Client: How does an antibody grip a surface where arginines lie among hydrophobic side chains, so that covering one kind means accommodating the other? My target is a plasmid stabilization system family protein from the Brucella/Ochrobactrum group, possibly a single domain of it.

Target: MTPFIRPAAQADLIEIGDYIAIDNPDRALSFIAEFKALIFSAIAVRPDSFPARPDLGEGLRVARHHRYLVFFTHNAERIEVLRILHGARDLQSILN

Starting Fv: VH: EVQLLESGGGLVQPGGSLRLSCAASGFTFSRFEMSWVRQAPGKGLEWVSAINDHRGKTYYADSVKGRFTISRDNSKNTLYLQMNSLRAEDTAVYYCVKERGDYDPEDDESRESWGRGTTVTVSS VL: QSVLTQPPSVSEAPGQRVTIACSGSSSKSVIFDLSWYQQLPGKAPTLLIYYEDERPSGVSDRFSGSKSGTSASLAISGLQSEDEADYYCAAIDVSKSIEVFGGGTKVTVL

Consultant: We can weigh substitutions against the parent sequence, meaning the best design so far. Every structure and verdict here is computed, and none comes from measured binding. Numbering runs sequentially along each chain. Antibody residues are marked heavy or light, and unmarked residues are the target's.

Client: Light Y51, in CDR-L2, rests on R64 and hydrogen-bonds to the H66 backbone. Is the predicted effect of light Y51Q on affinity positive, negative, or null?

Consultant: Null, so the parent stays. Glutamine keeps both contacts and adds hydrogen bonds to R64, perhaps offsetting the lost ring.

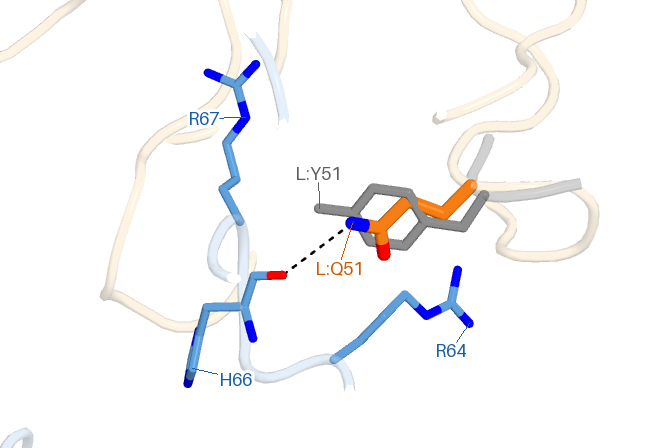
Light Y51Q near R64, H66 and R67, with the old side chain gray, the new one orange and target residues blue. Throughout, dashed lines are the polar contacts of just the one model drawn; the text goes by what most predictions agree on, which may be fewer bonds.

Client: Heavy H54, in CDR-H2, lies against Y19 and I22. Would heavy H54F help or hurt?

Consultant: It is predicted to help, and is carried forward. Phenylalanine contacts E15, Y19 and H86, while neighboring heavy D53 gains a salt bridge to R67. A less polar ring probably sits more comfortably between the target's rings.

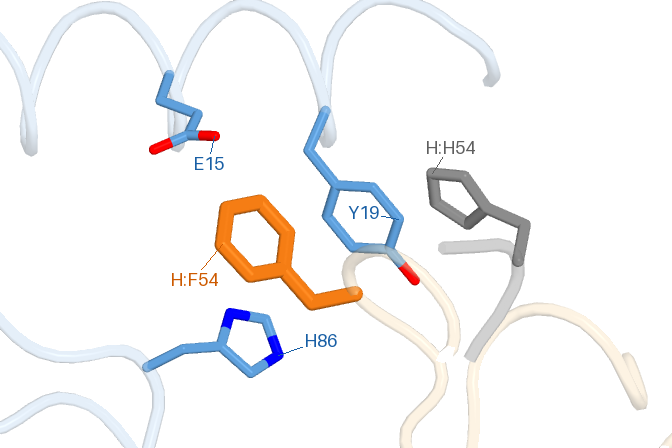
Heavy H54F near E15, Y19 and H86, with the old binder overlaid on the new pose.

Client: Heavy Y59 leans on R89 and hydrogen-bonds to D90; heavy G101, in CDR-H3, has no steady contact. How does heavy Y59W with G101T compare with the parent?

Consultant: It probably underperforms. Tryptophan keeps R89 but loses the D90 bond. Threonine meets R67, while heavy Y103 loses contacts with R27 and F31. The branched side chain may disturb the loop, though neither substitution is isolated.

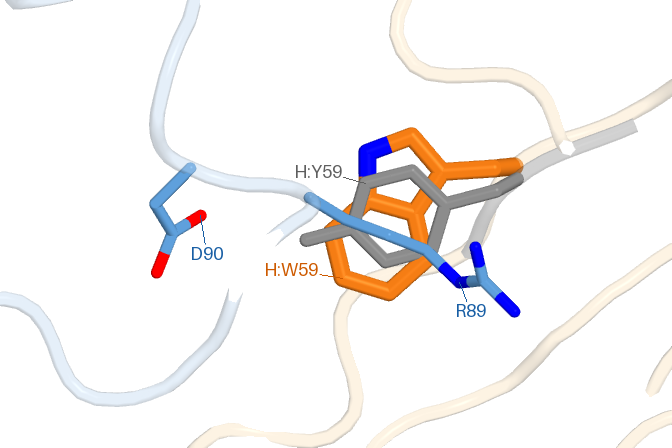
Heavy Y59W beside R89 and D90.

Client: Heavy D102 touches and hydrogen-bonds to H66. Is heavy D102A positive, negative, or null?

Consultant: Positive in the prediction, and it joins the parent. Alanine nestles against R67 and Y68. This spot seems to suit a small nonpolar group, which avoids the cost of stripping water from a carboxylate.

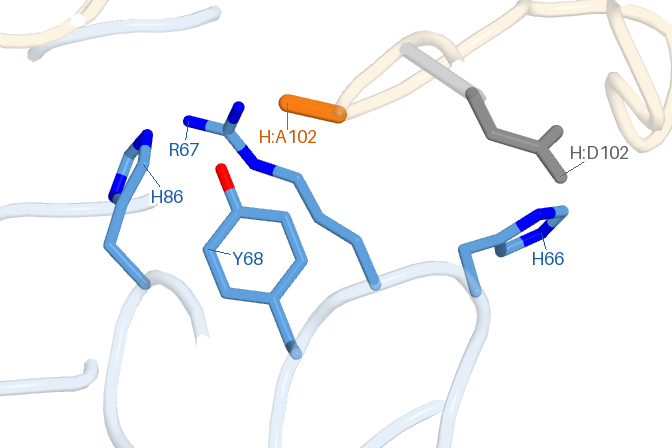
Heavy D102A among H66, R67, Y68 and H86.

Client: Heavy S30, in CDR-H1, only grazes Y19. Would heavy S30R help or hurt?

Consultant: Neither, really, in the model, so it is set aside. Arginine forms a salt bridge with D23, but water may compete well with an ion pair at the rim.

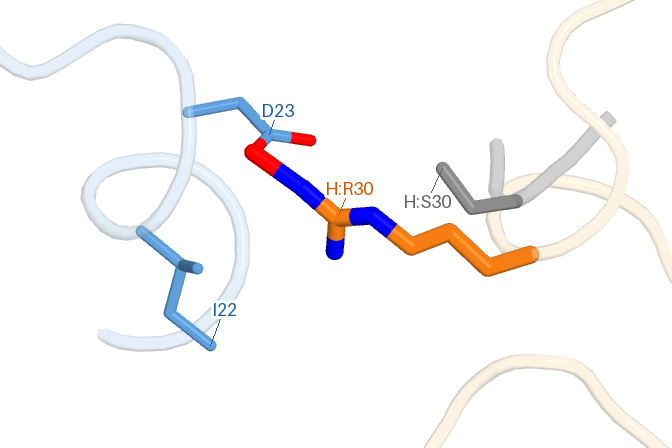
Heavy S30R near I22 and D23.

Client: Evaluate heavy S30R together with heavy G101A and P105E. The serine skims Y19, the glycine skims R67, and the proline has no lasting contact.

Consultant: This variant probably outperforms the parent, and all three are kept. Heavy R30 takes over the D23 salt bridge from heavy R31, heavy E105 hydrogen-bonds to H66, and heavy A101 makes no steady contact. Since S30R alone changes little, I infer that the CDR-H3 substitutions matter, separately or in combination.

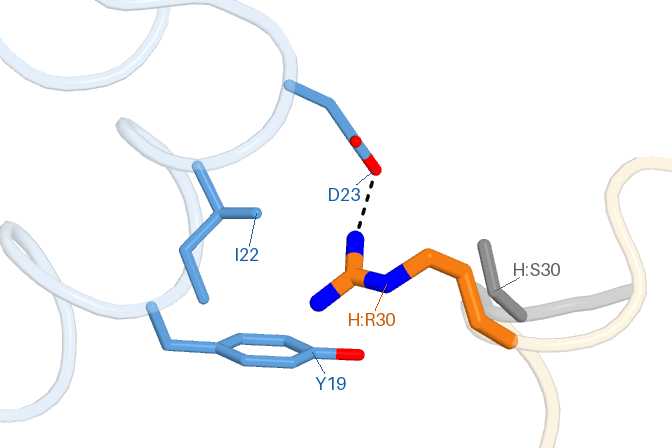
Heavy S30R near Y19, I22 and D23.

Client: Heavy D53 hydrogen-bonds to Y19 and pairs with R67. Which way does heavy D53E move predicted affinity?

Consultant: Neither way, so aspartate stays. The longer acid keeps R67 and exchanges Y19 for a hydrogen bond to H86, apparently an even trade.

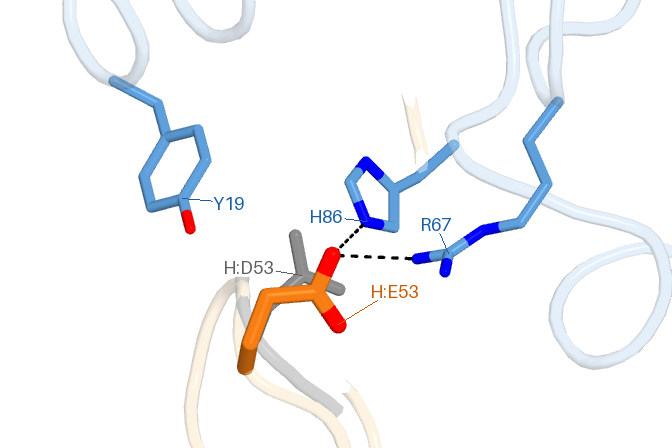
Heavy D53E among Y19, R67 and H86.

Client: Heavy Y59 still contacts R89 and D90, and heavy Y103 lies against I20, F31 and H66. Would heavy Y59W with Y103I help or hurt?

Consultant: The pair is predicted to help and enters the parent. Tryptophan covers R89 without bonding to D90, isoleucine keeps those same three neighbors, and heavy E105 swaps its H66 bond for a salt bridge to R27. A compact hydrocarbon may suit the I20 and F31 patch, but the credit cannot be divided. Evidently Y59W can belong to either a gain or a loss.

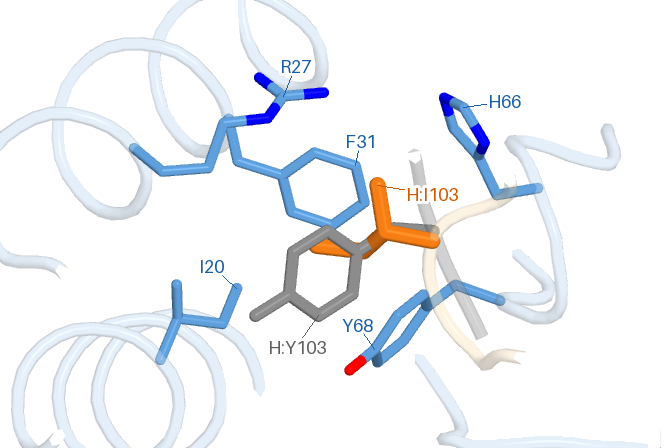
Heavy Y103I among I20, R27, F31, H66 and Y68.

Client: Light V30, in CDR-L1, touches D55 and L56, and light Y51 bonds to R64. Evaluate light V30L with Y51K.

Consultant: It is expected to fall far below the parent. Leucine loses L56, lysine hardly reaches R64 or H66, and light I31 loses its backbone bond to R53. Poorer fit and a positive charge near R64 could both contribute.

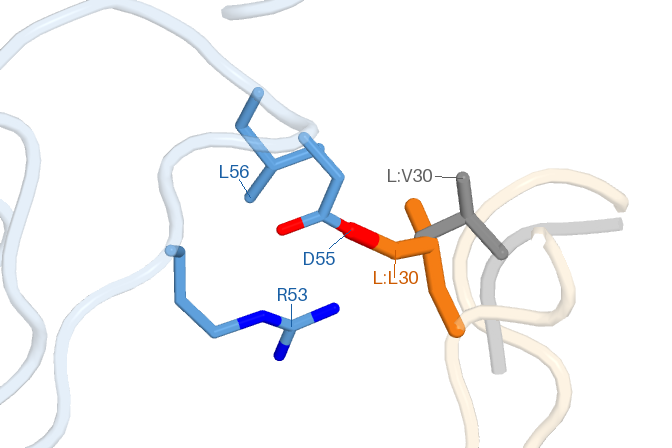
Light V30L near R53, D55 and L56.

Client: Heavy I103 sits against I20, F31 and H66. Is heavy I103T positive, negative, or null?

Consultant: Negative, by prediction. Threonine retains only F31. Being smaller and more polar, it probably covers this hydrophobic patch less well.

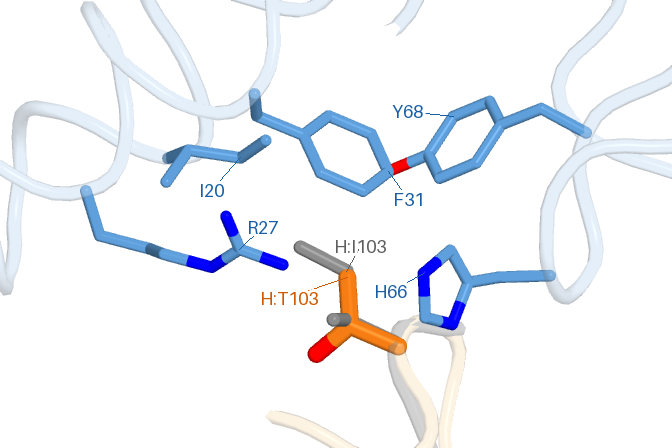
Heavy I103T among I20, R27, F31, H66 and Y68.

Client: Light S97, in CDR-L3, hydrogen-bonds to Q92. Would light S97N help or hurt?

Consultant: The model says neither, so serine remains. Asparagine touches Q92 and bonds to the R89 backbone, seemingly replacing one polar contact with an equivalent.

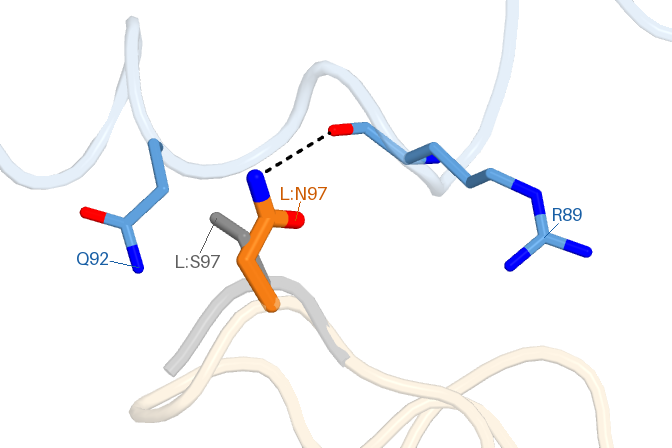
Light S97N beside R89 and Q92.

Client: Heavy K57 brushes D90, while light F32 is surrounded by R53, L56, V62, L69, A88 and L91. How does heavy K57Q with light F32E compare?

Consultant: It probably underperforms the parent. Glutamine still just brushes D90. Glutamate gains a salt bridge to R53 but loses L56, V62 and L69, and several heavy-chain contacts with R89 disappear. I suspect the charge in a largely hydrophobic pocket, although it is not tried alone.

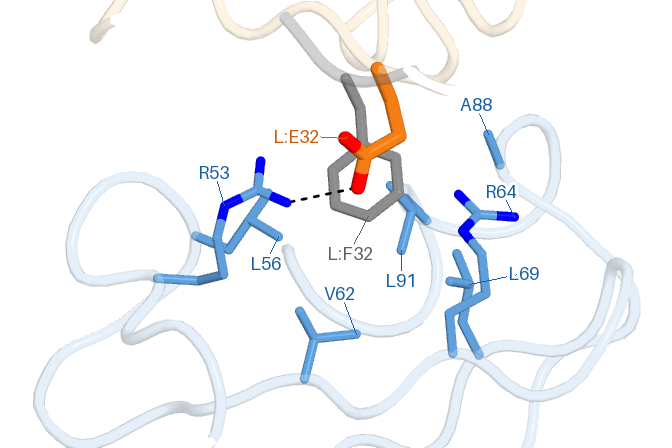
Light F32E among R53, L56, V62, R64, L69, A88 and L91.

Client: Heavy A102 touches R67 and Y68 and bonds backbone to backbone with R67. Light E99 pairs with R89. What is the effect of heavy A102Y with light E99Q?

Consultant: Strongly negative for predicted affinity. Tyrosine still touches R67 but loses Y68 and the backbone bond, and glutamine cannot keep the R89 salt bridge. Crowding, the missing charge, or both could be responsible.

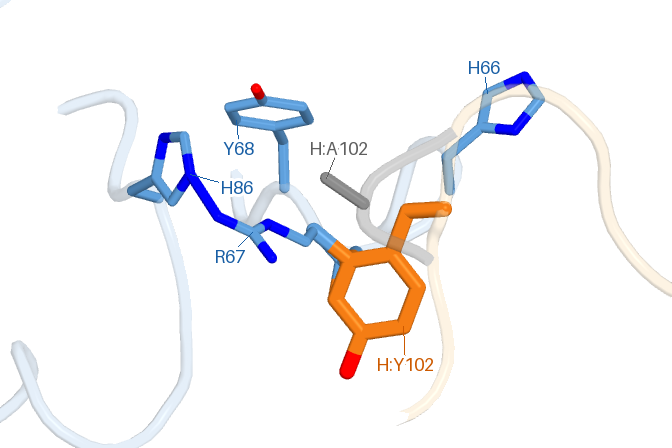
Heavy A102Y among H66, R67, Y68 and H86.

Client: Heavy E105 forms a salt bridge with R27. Would heavy E105D help or hurt?

Consultant: Neither is predicted, and glutamate stays. Aspartate makes the same bridge, so the acid's length appears unimportant here.

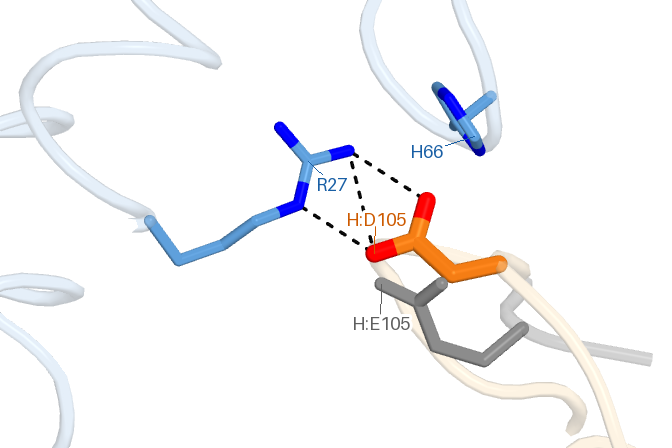
Heavy E105D near R27 and H66.

Client: Heavy F54 contacts E15, Y19 and H86. Evaluate heavy F54W.

Consultant: It probably matches the parent, which keeps phenylalanine. Tryptophan holds the same neighbors and adds a hydrogen bond to H86. Either large aromatic seems to supply enough surface.

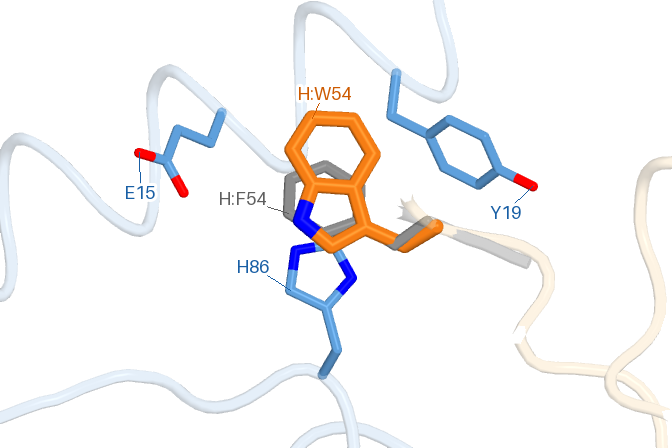
Heavy F54W beside E15, Y19 and H86.

Client: Heavy A102 lies on R67 and Y68, and heavy I103 on I20, F31 and H66. Is heavy A102S with I103Y positive, negative, or null?

Consultant: The prediction is negative. Serine keeps the R67 backbone bond and bonds to H86, but gives up the packing on R67 and Y68. Tyrosine reaches R27 instead of H66, and heavy D53 loses its R67 salt bridge. This fits a preference for nonpolar side chains at the loop tip, without showing which position matters more.

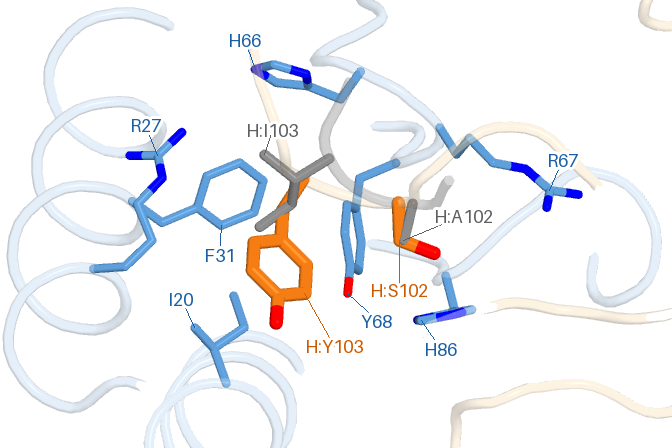
Heavy I103Y and A102S among I20, R27, F31, H66, R67, Y68 and H86.

Client: Heavy S35 has only a glancing contact with R89, and light Y51 rests on and bonds to R64. Would heavy S35G with light Y51R help or hurt?

Consultant: It is expected to hurt. Glycine makes no steady contact. Arginine touches R64 and bonds to the H66 backbone, but brings like charges together. Repulsion would fit the lysine result too, though both variants carry another substitution.

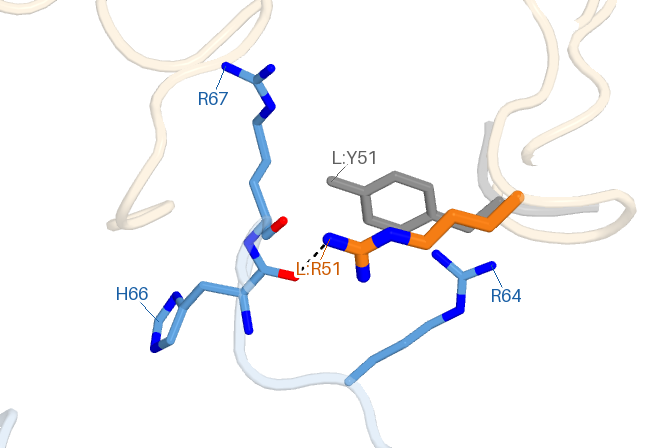
Light Y51R near R64, H66 and R67.

Client: Heavy F54 covers E15, Y19 and H86, light Y51 holds R64, and light S95 skirts Q92 and L95. Evaluate heavy F54Q with light Y51Q and S95H.

Consultant: It probably underperforms the parent by a wide margin. Heavy Q54 keeps only Y19, and heavy D53 loses its R67 salt bridge. Light Q51 touches R64 without bonding, while light H95 meets L95 and makes a backbone bond to Q92. Light Y51Q alone is neutral in an earlier parent, so I suspect the lost heavy-chain ring, without excluding the histidine.

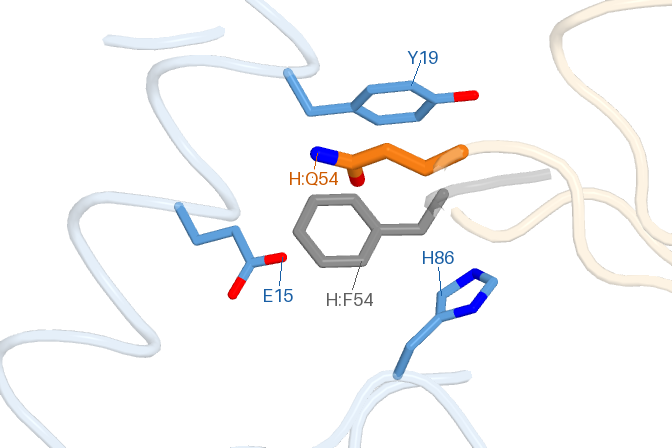
Heavy F54Q beside E15, Y19 and H86.

Client: Which design is best overall?

Consultant: The one carrying heavy S30R, H54F, Y59W, G101A, D102A, Y103I and P105E, with the light chain unchanged. It is predicted to bind far better than the start, and its modelled interface is confident.

Final Fv: VH: EVQLLESGGGLVQPGGSLRLSCAASGFTFRRFEMSWVRQAPGKGLEWVSAINDFRGKTWYADSVKGRFTISRDNSKNTLYLQMNSLRAEDTAVYYCVKERAAIDEEDDESRESWGRGTTVTVSS VL: QSVLTQPPSVSEAPGQRVTIACSGSSSKSVIFDLSWYQQLPGKAPTLLIYYEDERPSGVSDRFSGSKSGTSASLAISGLQSEDEADYYCAAIDVSKSIEVFGGGTKVTVL

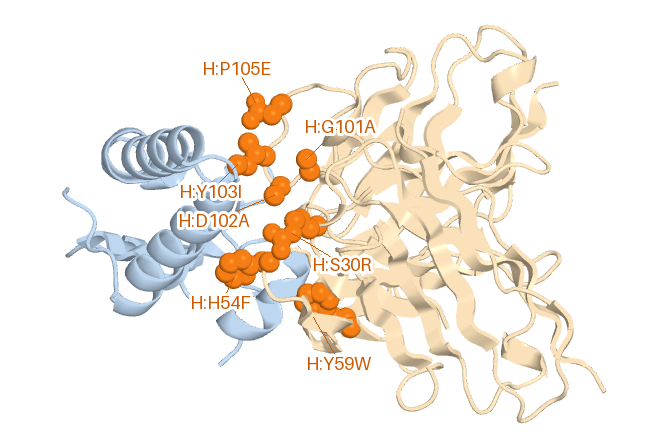
The final complex, with the target pale blue, the binder pale orange and side chains that differ from the start as orange spheres.

Client: So what does this target want from a binder?

Consultant: The predictions favor well-fitted nonpolar side chains with acids around them. The clearest evidence supports phenylalanine or tryptophan at heavy 54 against Y19 and H86, alanine at heavy 102 against R67 and Y68, and a hydrophobe such as isoleucine at heavy 103 over I20 and F31. Light F32 fills the pocket lined by L56, V62, L69 and L91, and tyrosine or glutamine at light 51 meets R64.

Acids answer the target's arginines: heavy E33, heavy E99 and light E99 at R89, heavy D53 at R67, heavy E105 at R27, and light D33 at R64. Either acid serves at heavy 53 and 105.

The predictions argue against a small polar residue at heavy 103 or an acid at heavy 102. Combined variants also caution against bulk at heavy 102, glutamine at heavy 54, charge at light 32, a positive side chain at light 51, and neutralizing light E99. An extra hydrogen bond or salt bridge alone often brings no predicted gain, so avoid giving up hydrophobic packing to make one.